Scientist: What is the target?

Colleague: A putative CheW protein from Halanaerobiales, possibly just one domain of it.

Scientist: And the site, for a 90-residue minibinder? Here are the sequences.

Target: MLSKFNKGQKEVKKEEKQFVVFTVSGEHFGVDIHQTREIINTTELTFVPNAPSFVKGVINLRDEIIPIINLKKRLSLKDNESADEEKIIIVEINNNLIGMQVDDVKEMIRLNVDEIADPPEIIKGINKNYLSGVGKLNEKLLIILDLANILTKEEIEELDNVDLG

Starting binder: SRERREEIADEVWDVLREFFEGEMSVEEALEILRELLPEIMEEADDEDREEVRRFMREYDRIVSKDEVDKLDVLNLLLHVYVFADEMVNQ

Colleague: The binder's first and fourth helices lie against the target's strand residues Gln18, Arg37 to Asn41 and Val105 to Arg110, along with helical Ile33 and His34 and loop residue Thr36. All structures and binding effects here are predictions, not experimental results.

Scientist: What about Asp10Gln, Asp14Asn and Glu18Asp in the binder's first helix? Asp10 forms a salt bridge with target Arg110, while the others have no steady contact.

Colleague: This mutant is expected to be a much weaker binder, and it cannot be placed reliably on the target. Losing the charge opposite Arg110 is a plausible cause, though the mutations aren't separated.

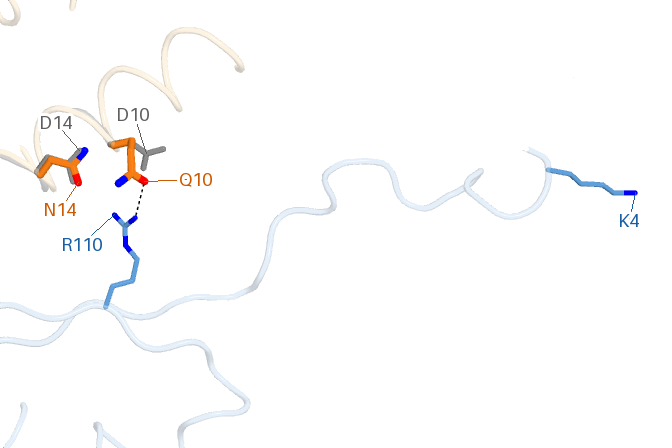
Asp10Gln and Asp14Asn near target Lys4 and Arg110, with old side chains gray, new ones orange and target residues blue. Each close-up shows one of several predicted models, with close polar atoms joined by dashes; a bond that most other predictions lack is treated as absent in the text.

Scientist: And Asp66Pro, in a binder loop with no lasting target contact?

Colleague: That is expected to help, so it enters the baseline, the best design so far. Pro66 makes no steady contact either. Proline restricts the backbone and may stiffen the loop.

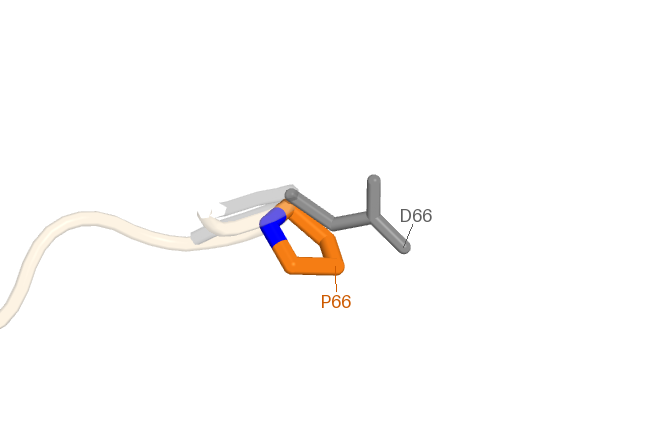
Asp66Pro, with no target residue close enough to draw.

Scientist: Suppose we combine Asp10Leu, Arg17Phe and Asp85Met. Asp10 pairs with target Arg110, Arg17 grazes Met108, and Asp85, in the fourth helix, hydrogen-bonds to His34.

Colleague: Together they are expected to hurt badly. No dependable binding arrangement emerges, perhaps because hydrophobic side chains cannot replace those polar interactions.

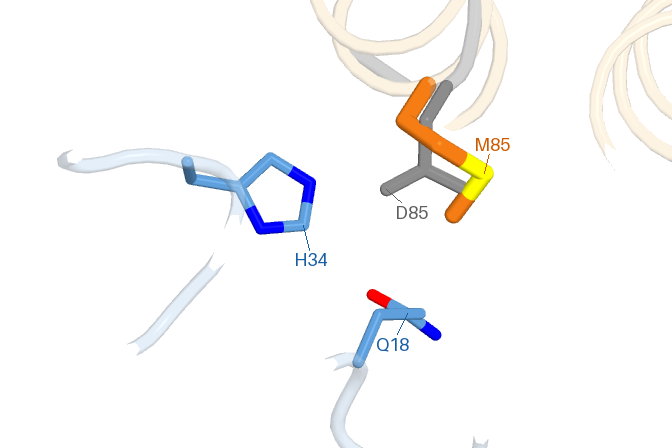
Asp85Met laid onto the earlier design's pose, near target Gln18 and His34.

Scientist: How about Asp10Glu, Trp13Leu and Asp85His? The aspartates engage target Arg110 and His34, and Trp13, in the first helix, rests against Gln18, Met108, Ile109 and Arg110.

Colleague: Expect a far weaker binder. Glu10 keeps the salt bridge but approaches the target's like-charged Glu16, and His85 still hydrogen-bonds to His34. Leu13 only brushes Arg110. I suspect the loss of tryptophan's broad ring, although it isn't changed alone.

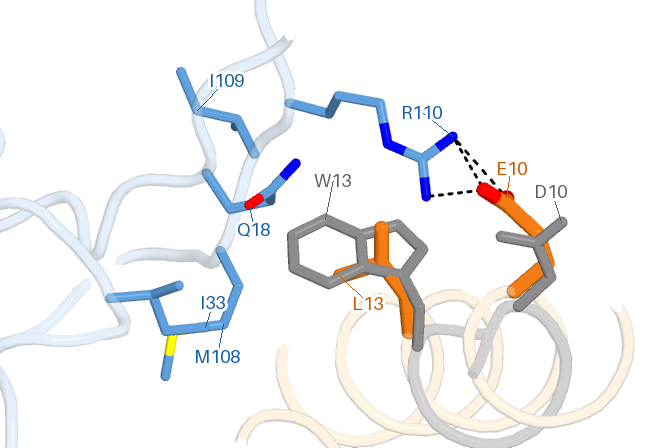
Trp13Leu and Asp10Glu with target Gln18, Ile33, Met108, Ile109 and Arg110.

Scientist: What does Glu86Thr do? In the baseline, this fourth-helix glutamate just skims target His34.

Colleague: Predicted binding is about the same, and the baseline stays. Threonine touches His34 just as lightly, suggesting that little depends on glutamate here.

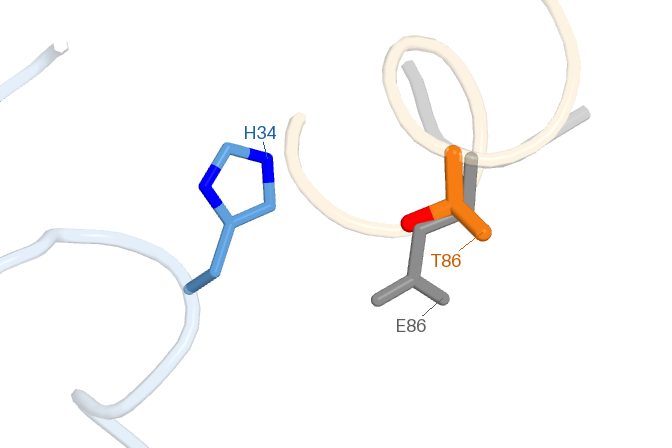
Glu86Thr beside target His34.

Scientist: A turn earlier, Val82 sits against target His34. What happens with Val82Asp?

Colleague: It is expected to hurt. Asp82 hydrogen-bonds to His34, and neighboring contacts shift, with binder Leu78 trading target Thr36 for Ile39. The new bond may not repay the cost of stripping water from a carboxylate.

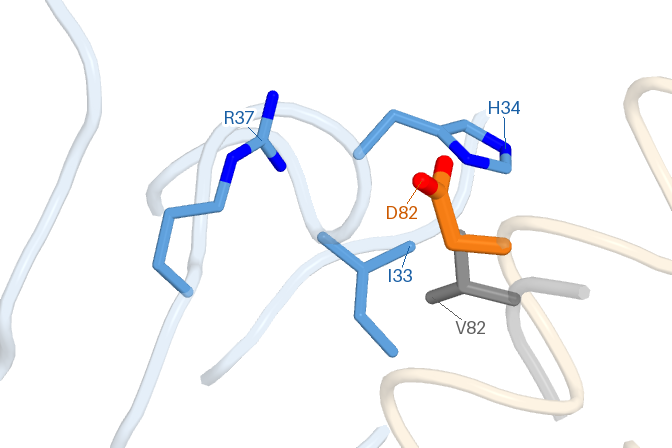
Val82Asp with target Ile33, His34 and Arg37.

Scientist: And Asp85Gln alone, where the aspartate hydrogen-bonds to target His34?

Colleague: The mutant is expected to be a much weaker binder. Gln85 loses the bond and hardly meets His34. The longer, neutral side chain probably offers the wrong geometry for that partner.

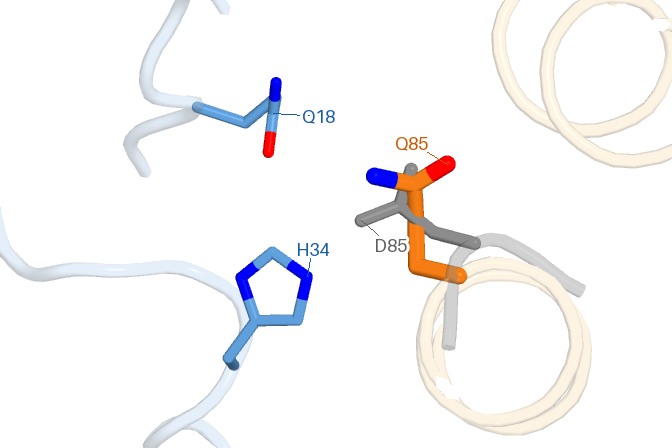
Asp85Gln near target Gln18 and His34.

Scientist: Take Met56Gln, Leu78Lys and His79Lys. Met56, in the third helix, has no steady contact. In the fourth, Leu78 lies against target Ile33 and Thr36, and His79 hydrogen-bonds to the Arg37 backbone.

Colleague: Little change is expected, so none carries forward. Lys78 keeps leucine's partners and adds hydrogen bonds to Thr36, including its backbone. Lys79 loses histidine's bond, and Gln56 stays clear of the target. Gains and losses may cancel.

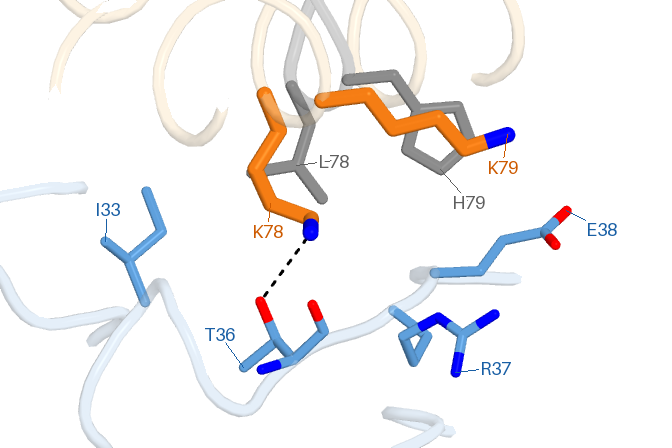
Leu78Lys and His79Lys with target Ile33, Thr36, Arg37 and Glu38.

Scientist: What if the valine against target His34 changes through Val82Tyr?

Colleague: That is expected to hurt severely. Tyr82 still contacts His34, and binder Tyr81 gains a hydrogen bond to target Gln18, so the contacts don't explain it. Considering the aspartate result too, this spot may need something compact and nonpolar.

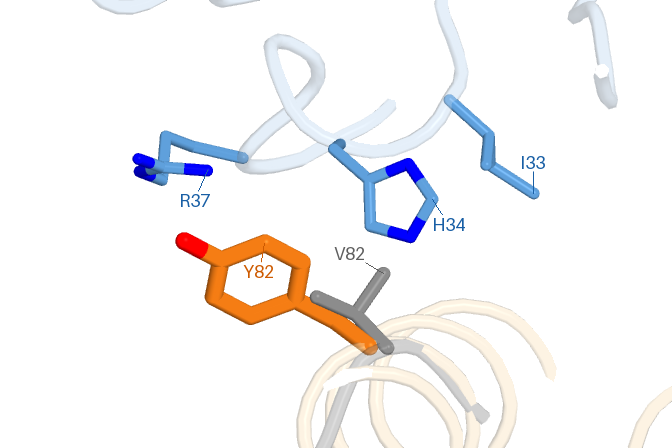
Val82Tyr with target Ile33, His34 and Arg37.

Scientist: How does His79Arg fare, given histidine's bond to the target's Arg37 backbone?

Colleague: It is expected to be a stronger binder and becomes the baseline. Arg79 loses that bond and only grazes Arg37, while binder Glu86 settles against target His34. Those contacts offer no clear explanation, but histidine's bond appears dispensable.

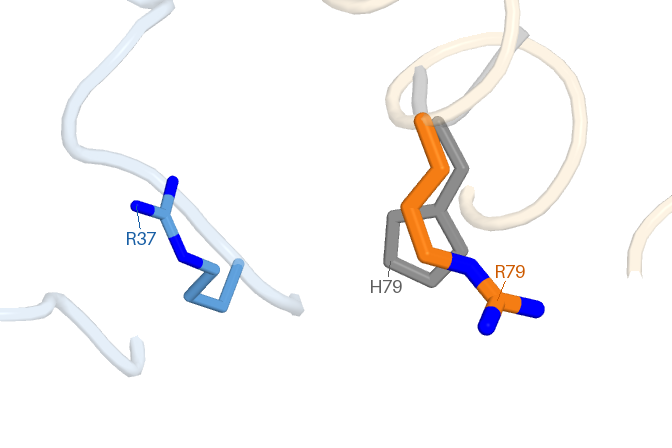
His79Arg beside target Arg37.

Scientist: And Ile32Ala, in the binder's second helix, without steady target contact?

Colleague: It is expected to make no real difference and isn't kept. Alanine also stays off the interface, and the fold presumably tolerates the smaller side chain.

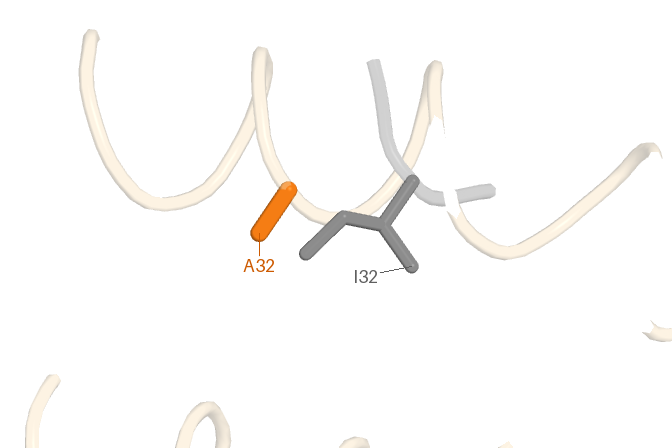
Ile32Ala, with no target residue within drawing range.

Scientist: What about Asp10Tyr, at the salt bridge with target Arg110?

Colleague: A far weaker binder is expected, with no trustworthy placement on the target. Tyrosine's hydroxyl is probably a poor substitute for a negative charge.

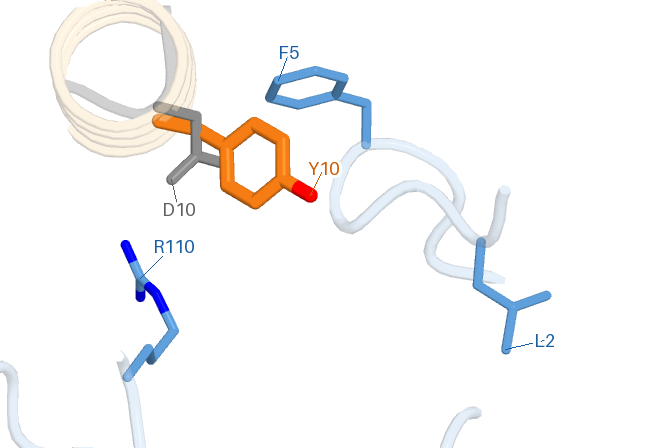
Asp10Tyr with target Leu2, Phe5 and Arg110.

Scientist: And Asp10Phe, replacing that same partner of Arg110?

Colleague: It too is expected to hurt greatly, and the binder's position is again uncertain. Phenylalanine cannot form a salt bridge, which likely accounts for the loss.

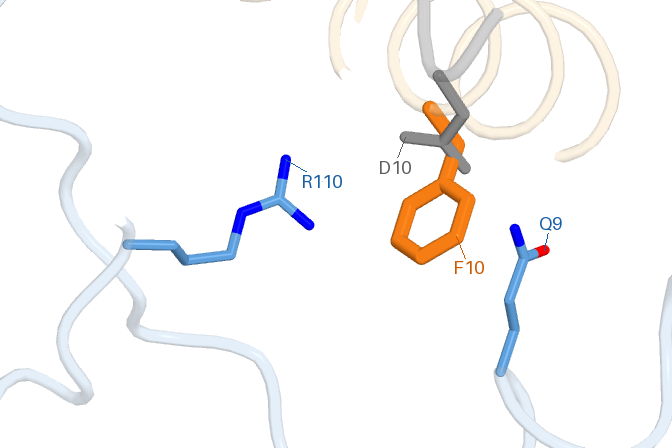
Asp10Phe near target Gln9 and Arg110.

Scientist: Does Asp10Trp behave differently opposite Arg110?

Colleague: It is expected to hurt as well, though less. Trp10 lies against the target arginine. Its large, electron-rich ring may recover part of what the salt bridge provides.

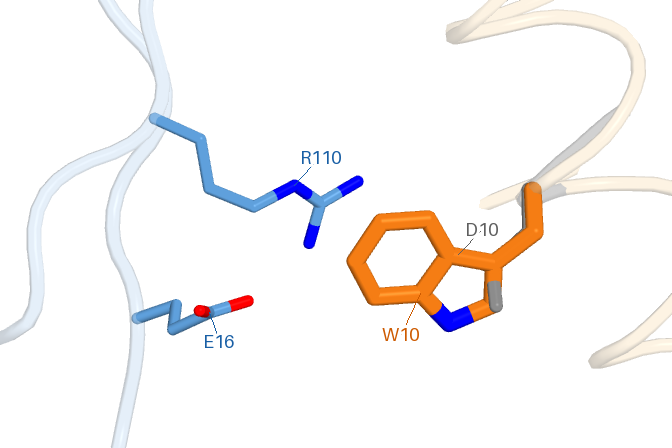
Asp10Trp with target Glu16 and Arg110.

Scientist: Consider Trp13Arg, where tryptophan covers target Gln18, Met108, Ile109 and Arg110.

Colleague: The expectation is a much weaker binder. Arg13 retains only Arg110, bringing positive charges together, and binder Asp10 loses its salt bridge. As with leucine, the broad contact disappears, here probably compounded by repulsion.

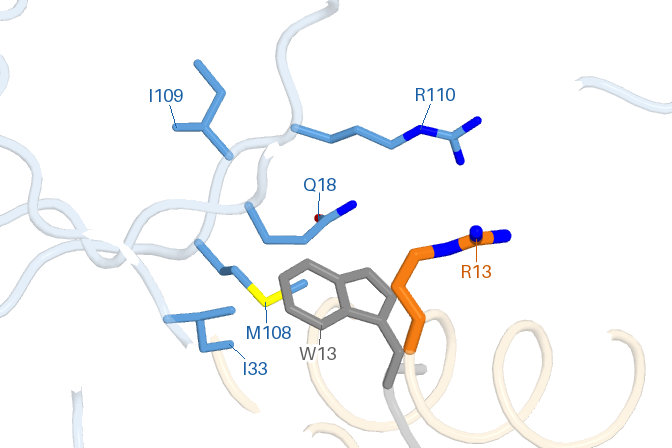
Trp13Arg with target Gln18, Ile33, Met108, Ile109 and Arg110.

Scientist: What about Leu78Arg, at the leucine touching target Ile33 and Thr36?

Colleague: This is expected to hurt. Yet Arg78 keeps both partners, reaches Arg37, and hydrogen-bonds to Thr36 and the backbones of both Thr36 and Arg37. The added contacts don't account for the outcome. Burying a charge may be costly, though lysine here is tolerated alongside other mutations.

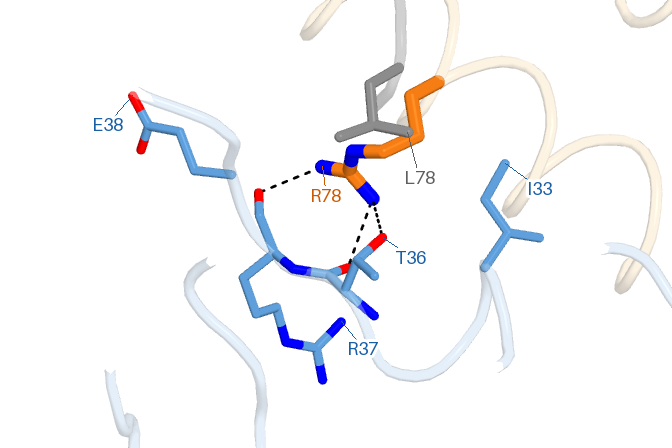
Leu78Arg with target Ile33, Thr36, Arg37 and Glu38.

Scientist: And Leu74Thr, Leu78Ile and Glu86Asn, all in the fourth helix? Leu74 brushes target Ile39 and Met108, Leu78 meets Ile33 and Thr36, and Glu86 rests on His34.

Colleague: This mutant is expected to be a stronger binder, and all three carry forward. Ile78 now contacts Ile33 and Ile39, and binder Leu71 and Asn75 also settle against Ile39. Thr74 only skims Met108, as Asn86 does His34. A closer fit around hydrophobic Ile39 may be responsible, but no single mutation can take the credit.

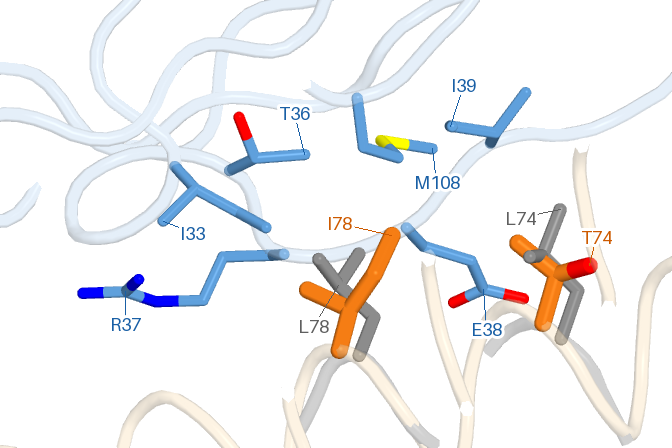
Leu78Ile and Leu74Thr with target Ile33, Thr36, Arg37, Glu38, Ile39 and Met108.

Scientist: Which design is best overall?

Colleague: That last mutant, combining Asp66Pro, Leu74Thr, Leu78Ile, His79Arg and Glu86Asn. It is expected to be a much stronger binder than the starting design, and its interface is predicted with confidence.

Final binder: SRERREEIADEVWDVLREFFEGEMSVEEALEILRELLPEIMEEADDEDREEVRRFMREYDRIVSKPEVDKLDVTNLLIRVYVFADNMVNQ

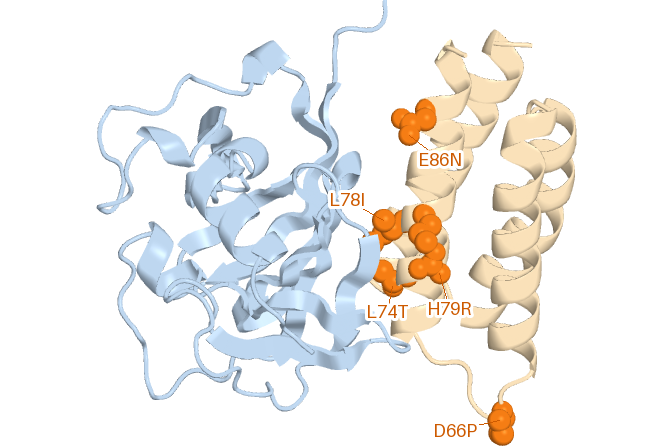
The final complex, with the target pale blue, the binder pale orange and side chains that differ from the start as orange spheres.

Scientist: So what does this target want from a binder?

Colleague: On the first helix, the predictions favor acidic Asp10 opposite target Arg110, and the broad ring of Trp13 over Gln18 and Met108 to Arg110. On the fourth, they favor hydrophobic Ile78 against Ile33 and Ile39, with compact Val82 and hydrogen-bonding Asp85 at His34. Away from the main contacts, they prefer Pro66 and Arg79.

Other binder residues support the interface but are never varied. Leu16 and Phe20 cover target Met108, Leu71 meets Ile39 and Ile40, Asn75 bonds to the Ile39 backbone, and Tyr81 engages Gln18 and Ile33.

The predictions argue against uncharged replacements at binder position 10, arginine at 13 or 78, aspartate or tyrosine at 82, and glutamine at 85. Extra hydrogen bonds alone don't ensure stronger predicted binding.